# Fitting a nanobody to a helical site on an HMA domain

A surface that mixes nonpolar and charged groups poses a chemical problem. Burying hydrocarbon is favorable, but burying a charge is costly unless a partner replaces the displaced water. The target here, an HMA domain-containing protein from Bacillota, presents such a surface, with proline, leucine and methionine close to glutamate, histidine and arginine. Every structure and binding outcome below is computed rather than measured.

Target sequence: MVQVTLEIDGMMCGMCEAHVGDAIRKQLPEARKVSASAGKGEVRFLLENELPKPMLEHELHRAIDPLGYRLLSVAIGEPEVKKGFFHFGA

Starting nanobody: QVQLQESGGGLVQTGGSLRLSCKASGRTDNIYLMAWSRQAPGKQREFVASIQFSDDTRYYSGSVKGRFTVSRDNAKETVYLQMNDLKPEDSAVYYCAAYKLLNRDLPWDMKDYWGRGTQVTVSS

The predicted pose of the binder on its target:
Amino acid sequence: MVQVTLEIDGMMCGMCEAHVGDAIRKQLPEARKVSASAGKGEVRFLLENELPKPMLEHELHRAIDPLGYRLLSVAIGEPEVKKGFFHFGA
Amino acid sequence: QVQLQESGGGLVQTGGSLRLSCKASGRTDNIYLMAWSRQAPGKQREFVASIQFSDDTRYYSGSVKGRFTVSRDNAKETVYLQMNDLKPEDSAVYYCAAYKLLNRDLPWDMKDYWGRGTQVTVSS
């Protein structure tokens, strides 16, 4: 299982998160836990089966470009462990 | 521009082996990777394995890892899928695909070409 993190420019409206999420689920039915944040310009999701990055990027551009947003980067990594904000003060 | 021909499919018993081949012909320059996918009746087509031409990096789906091996012939634009320890759930039409770069600066900007597929049937 891998986590995919996208950087997307142009998610400025309140419904943009839902549109991007729906487009990704339609283009990549295997994507799980799709989460979009317009405030961060970021989308995250999980894939059970790792795809080669160029193939993944190819599919993501097909999903996102028609919406009028710009896909700036695609990162593939291990699923994030729950973040602490715990560099916490004493 | 790119024609793909799969071969090597057929009927095999559970636990058996098959070797699929896919030959790319036509304008095969700038092929970036070739991949195997499969589709069983009533299911979505799924990724099986791929090999990246620049460095021979290989990828496998979790369902076939350890049983299947993708490889290619050196200067030939031919890839192979060695399928060992076959199971009835491996029964599907297996498709070969080639992804050719359209723009060297945008590696995701590819044209994909697909073969017609070869049937693999694994009997119990």

Residues are numbered sequentially along each chain, not by an antibody scheme. The site runs from a target loop (N49 to P52) into a helix (P54 to R62). All mutations are in the binder, and each variant is compared with the parent sequence, the best design up to that point.

## P107F and W108H

In CDR3, P107 grazes target P54, while W108 lies against target E57 and H61 and makes a backbone hydrogen bond to H58. With P107F and W108H, predicted binding is worse than the parent's. The variant has no reliable docked structure, so its contacts are unknown and neither mutation can be singled out.

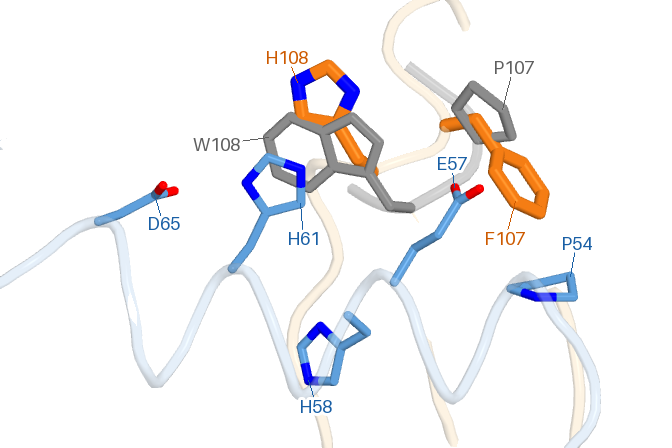
W108H and P107F near target P54, E57, H58 and H61, with old side chains gray, new ones orange and target residues blue. Dashes in these pictures mark polar contacts in a single prediction; the description keeps to bonds found in a majority of the models.

## D112W

D112 in CDR3 forms a salt bridge with target R62. Against the parent sequence, D112W is predicted to leave a far poorer binder. No dependable binding geometry emerges. Tryptophan cannot pair with arginine as a carboxylate does, and its bulk may add to the penalty.

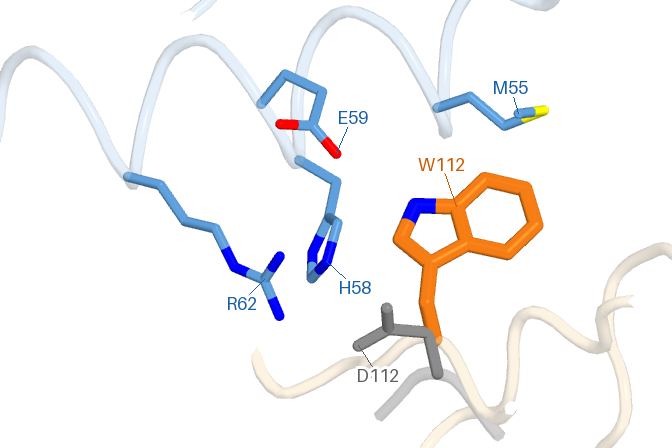
D112W laid onto the parent's pose, near target H58, E59 and R62.

## W108Q

W108Q puts a flexible amide in place of the ring that meets target E57 and H61. What follows is a predicted impairment of binding. The docking is uncertain, but glutamine plausibly offers the helix too little flat surface.

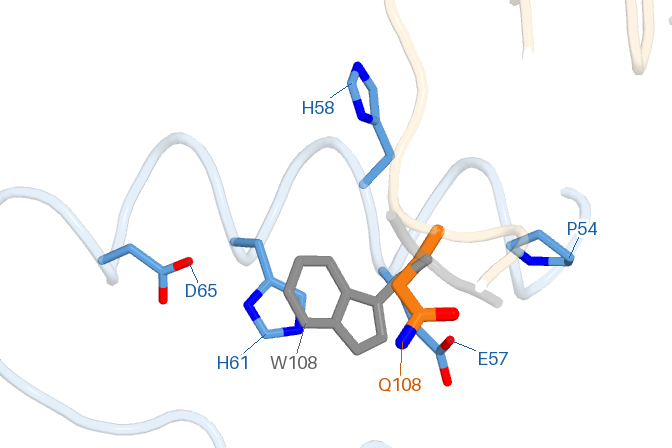
W108Q near target E57, H58 and H61.

## Y32H and Y99R

Y32 in CDR1 rests on target P54, and Y99 in CDR3 on target M55 and H58. With Y32H and Y99R, computed binding is far worse. The complex cannot be placed with confidence. A charge beside the target's methionine may be costly, although either mutation could be responsible.

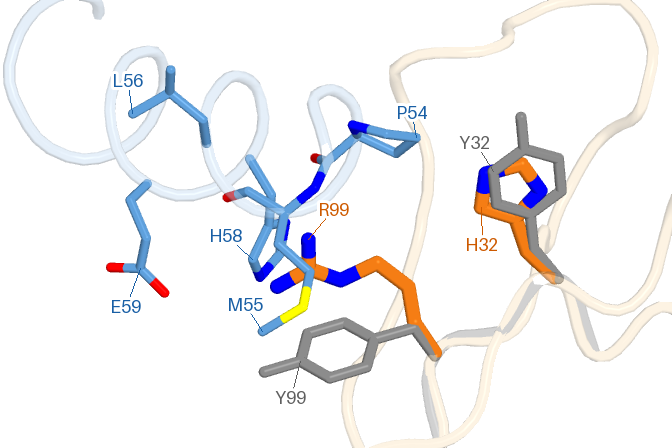
Y99R and Y32H laid onto the parent's pose, near target P54, M55 and H58.

## W108T

W108T exchanges the indole lying on target E57 and H61 for a short, branched side chain. It is predicted to leave a poorer binder, without a well-defined pose. Threonine, like glutamine, probably cannot stand in for a ring here.

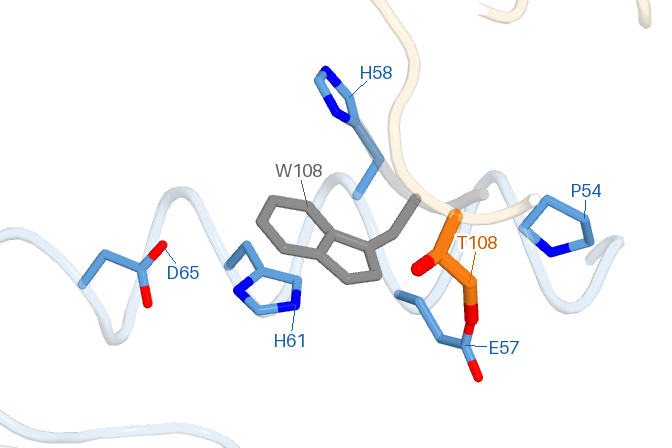
W108T near target E57, H58 and H61.

## L33V and W108Y

L33V shortens a CDR1 residue that contacts target M55, and W108Y changes the ring facing target E57 and H61. A large impairment of binding is predicted, and no trustworthy complex results. An aromatic residue at 108 is insufficient in this pairing, though valine's shorter reach could be the cause.

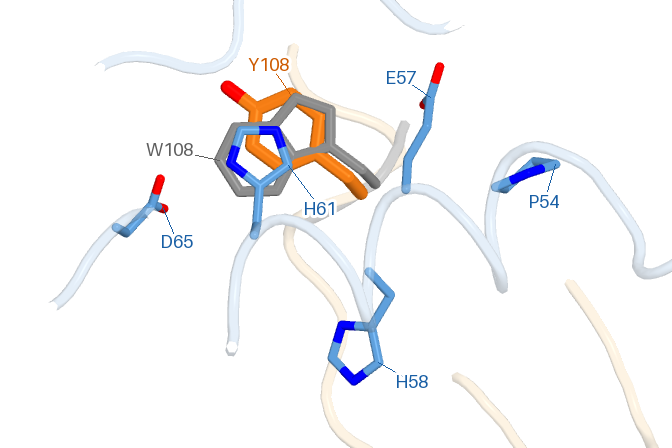
W108Y near target E57, H58 and H61.

## S50V and Y99Q

S50 in CDR2 only brushes target P52, while Y99 covers target M55 and H58. With S50V and Y99Q, modelled binding is far worse, and the binder's placement is unresolved. Losing the tyrosine ring is a plausible cause, but this pair alone cannot establish that.

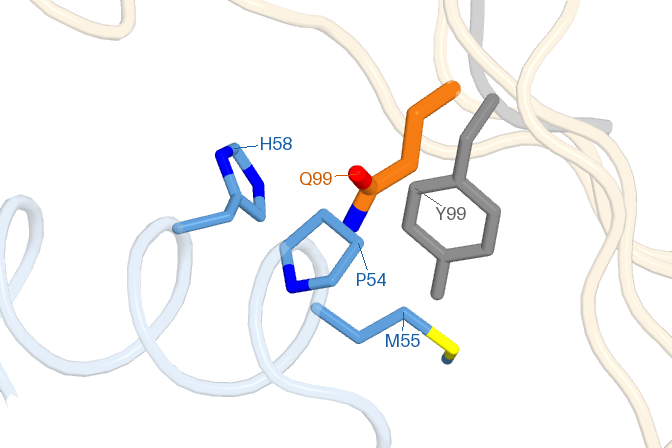
Y99Q near target P54, M55 and H58.

## S50V

Here only the serine at the edge of target P52 changes. S50V is predicted to give a better binder, and this variant becomes the parent sequence.

V50 packs against target P52 and M55, which likely suit its methyl groups better than a hydroxyl. Hydrogen bonds also appear from the F47 backbone to target E30, from Y99 to target E59, and from D112 to target H58. Since valine helps alone, the previous loss points to Y99Q.

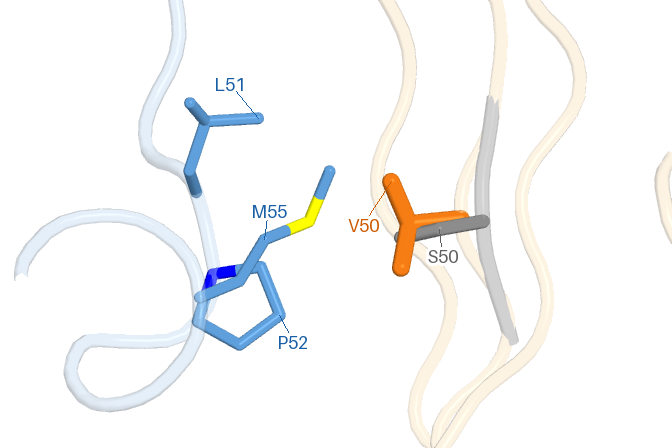
S50V near target L51, P52 and M55, with the old binder laid onto the new pose.

## M110E

M110 in CDR3 lies on target P54 and H58, with a backbone hydrogen bond to the latter. M110E brings a large predicted impairment. No credible pose remains, perhaps because a carboxylate is expensive to bury where methionine fits.

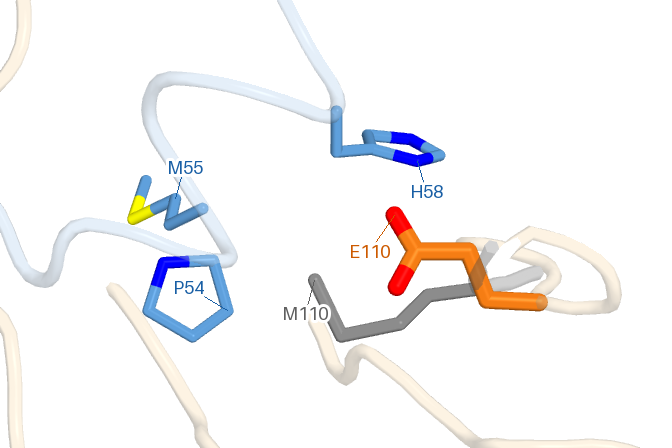
M110E laid onto the parent's pose, near target P54, M55 and H58.

## L33T and M110W

L33 now touches target P52 and M55, while M110 sits on target P54 and H58. With L33T and M110W, predicted binding is far worse. The structure is too uncertain to interpret. Threonine may supply too little nonpolar surface, tryptophan too much bulk, or both.

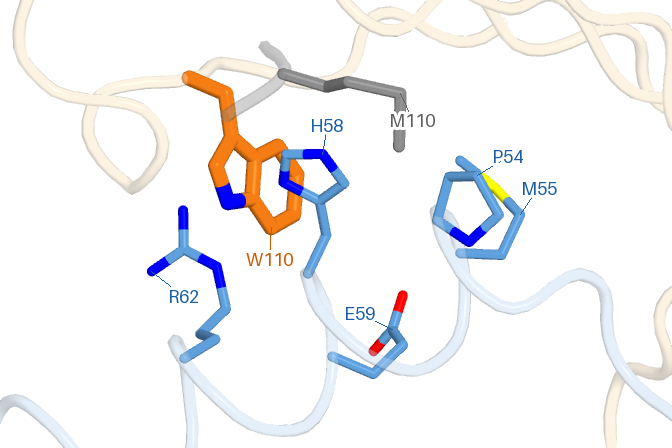
M110W near target P54, M55 and H58.

## Y32R and W108H

Y32 contacts target P54, and W108 now spans target P54, E57 and H61. Together, Y32R and W108H are predicted to leave binding about unchanged, so the parent is retained.

R32 makes no stable contact. H108 keeps the packing, losing the backbone hydrogen bond to target H58 but gaining a hydrogen bond to E57. A smaller ring thus appears workable here. The earlier histidine variant, which carried P107F and lacked V50, is not directly comparable.

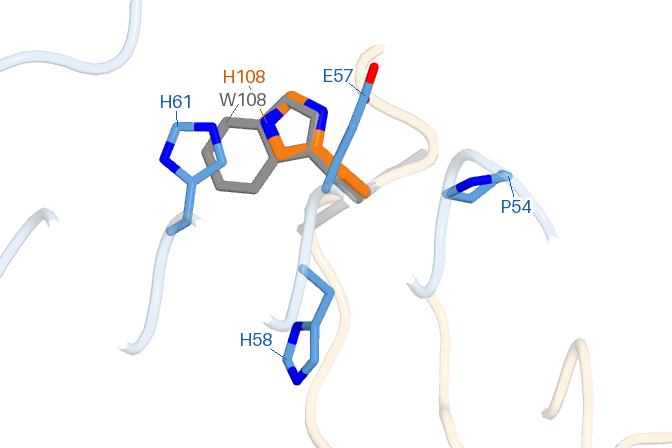
W108H near target P54, E57, H58 and H61.

## Y59I

The binder's Y59, in CDR2, stretches across target E50, L51 and P52. Y59I leads to a predicted impairment of binding. Isoleucine keeps L51 and P52 but misses E50, and the binder's D112 loses its hydrogen bond to target H58. Tyrosine's reach seems to matter beyond simple hydrophobicity.

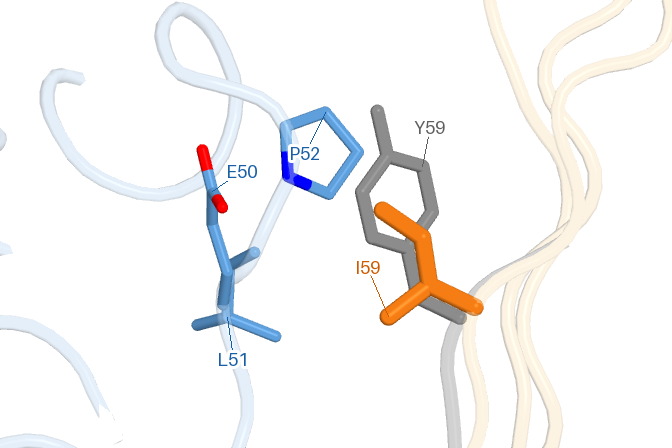
Y59I near target E50, L51 and P52.

## D112S

D112 engages target H58 by a hydrogen bond and R62 by a salt bridge. With D112S, computed binding is worse. Serine scarcely reaches either residue. Since small and large neutral replacements both lose ground, the negative charge is probably important.

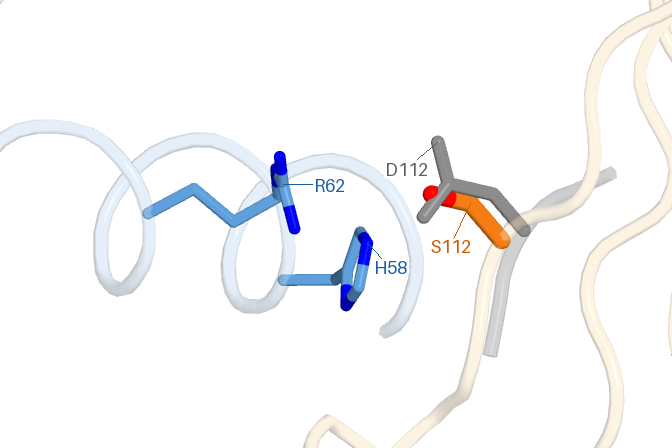
D112S near target H58 and R62.

## A35P and Q52L

In this parent, A35 in CDR1 makes slight contact with target M55, as Q52 in CDR2 does with target P52. A35P and Q52L are predicted to yield a better binder, and both are carried forward.

P35 packs on target M55 and L52 on target P52. There are costs: L33 leaves target P52, F47 and V50 leave target M55, and the binder's E46 approaches the like-charged target E30. The new nonpolar contacts may outweigh these, but the credit cannot be divided.

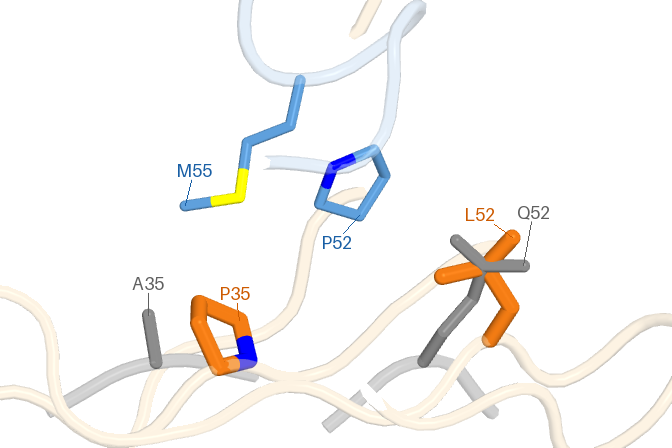
Q52L and A35P near target P52 and M55.

## Y32P and D112E

Y32P replaces the ring on target P54, and D112E lengthens the acid that engages target H58 and R62. Predicted binding is enhanced, and both mutations join the parent sequence.

P32 has no persistent target contact. E112 preserves the hydrogen bond and salt bridge and adds packing on target H58, although it nears the negative charge of target E59. F47 regains target M55, while L52 loses target P52. Glutamate's extra methylene may help, but neither mutation is tested alone.

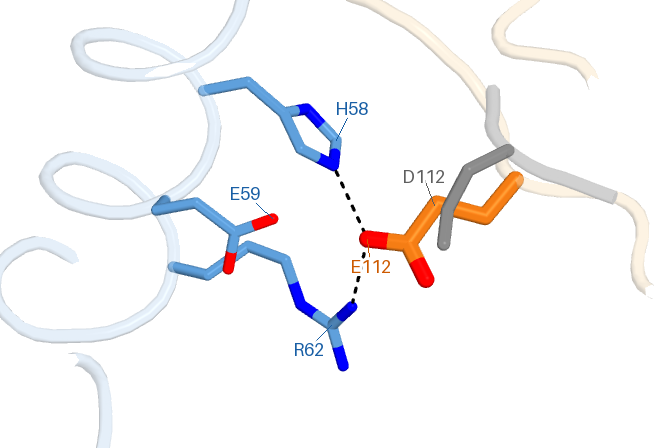
D112E near target H58, E59 and R62.

## P32Y and V50S

P32 sits clear of the target, and V50 rests on target P52. With P32Y and V50S, both returns to starting residues, predicted binding is far worse, so the parent stands.

Y32 recovers target P54, and L33 and F47 gain target P52, yet S50 hardly touches that proline. Added contacts evidently do not guarantee improvement. The loss agrees with valine's earlier benefit, although position 32 may contribute.

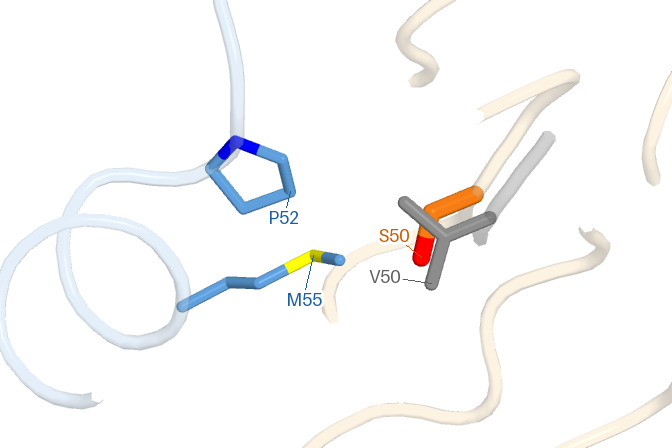
V50S near target P52 and M55.

## The resulting design

The best design carries Y32P, A35P, S50V, Q52L and D112E. It is predicted to bind far better than the starting nanobody, with moderate confidence in the modelled interface.

Final sequence: QVQLQESGGGLVQTGGSLRLSCKASGRTDNIPLMPWSRQAPGKQREFVAVILFSDDTRYYSGSVKGRFTVSRDNAKETVYLQMNDLKPEDSAVYYCAAYKLLNRDLPWDMKEYWGRGTQVTVSS

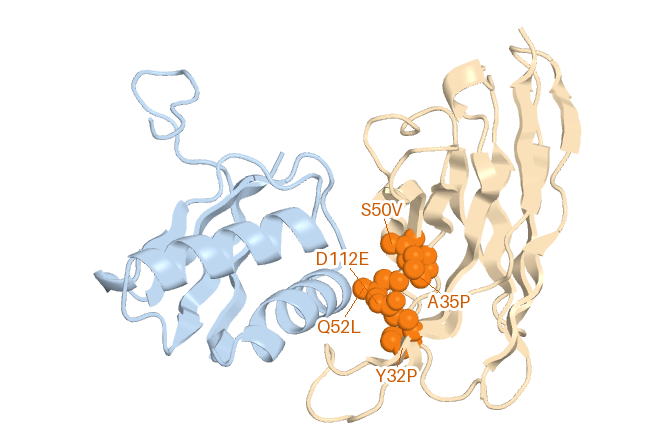
The final complex, with the target pale blue, the binder pale orange and side chains that differ from the start as orange spheres.

## What the predictions favor

The predictions favor nonpolar cover over target L51, P52 and M55, supplied by the binder's L33, P35, F47, V50 and Y59. Valine at 50 has the clearest support, and tyrosine at 59 is preferred to isoleucine. P32, P35 and L52 are supported only as members of pairs.

Along the target helix, they favor tyrosine at binder position 99 against M55 and H58, methionine at 110 against P54 and H58, and an acid at 112 for H58 and R62. Position 108 suits a ring against target E57 and H61, with tryptophan retained and histidine tolerated in one combination.

The changes to avoid are serine at 50, a neutral residue at 112, glutamate at 110, and glutamine or threonine at 108. Shortening L33, enlarging M110 and replacing Y99 also look risky, although that evidence comes from paired mutations.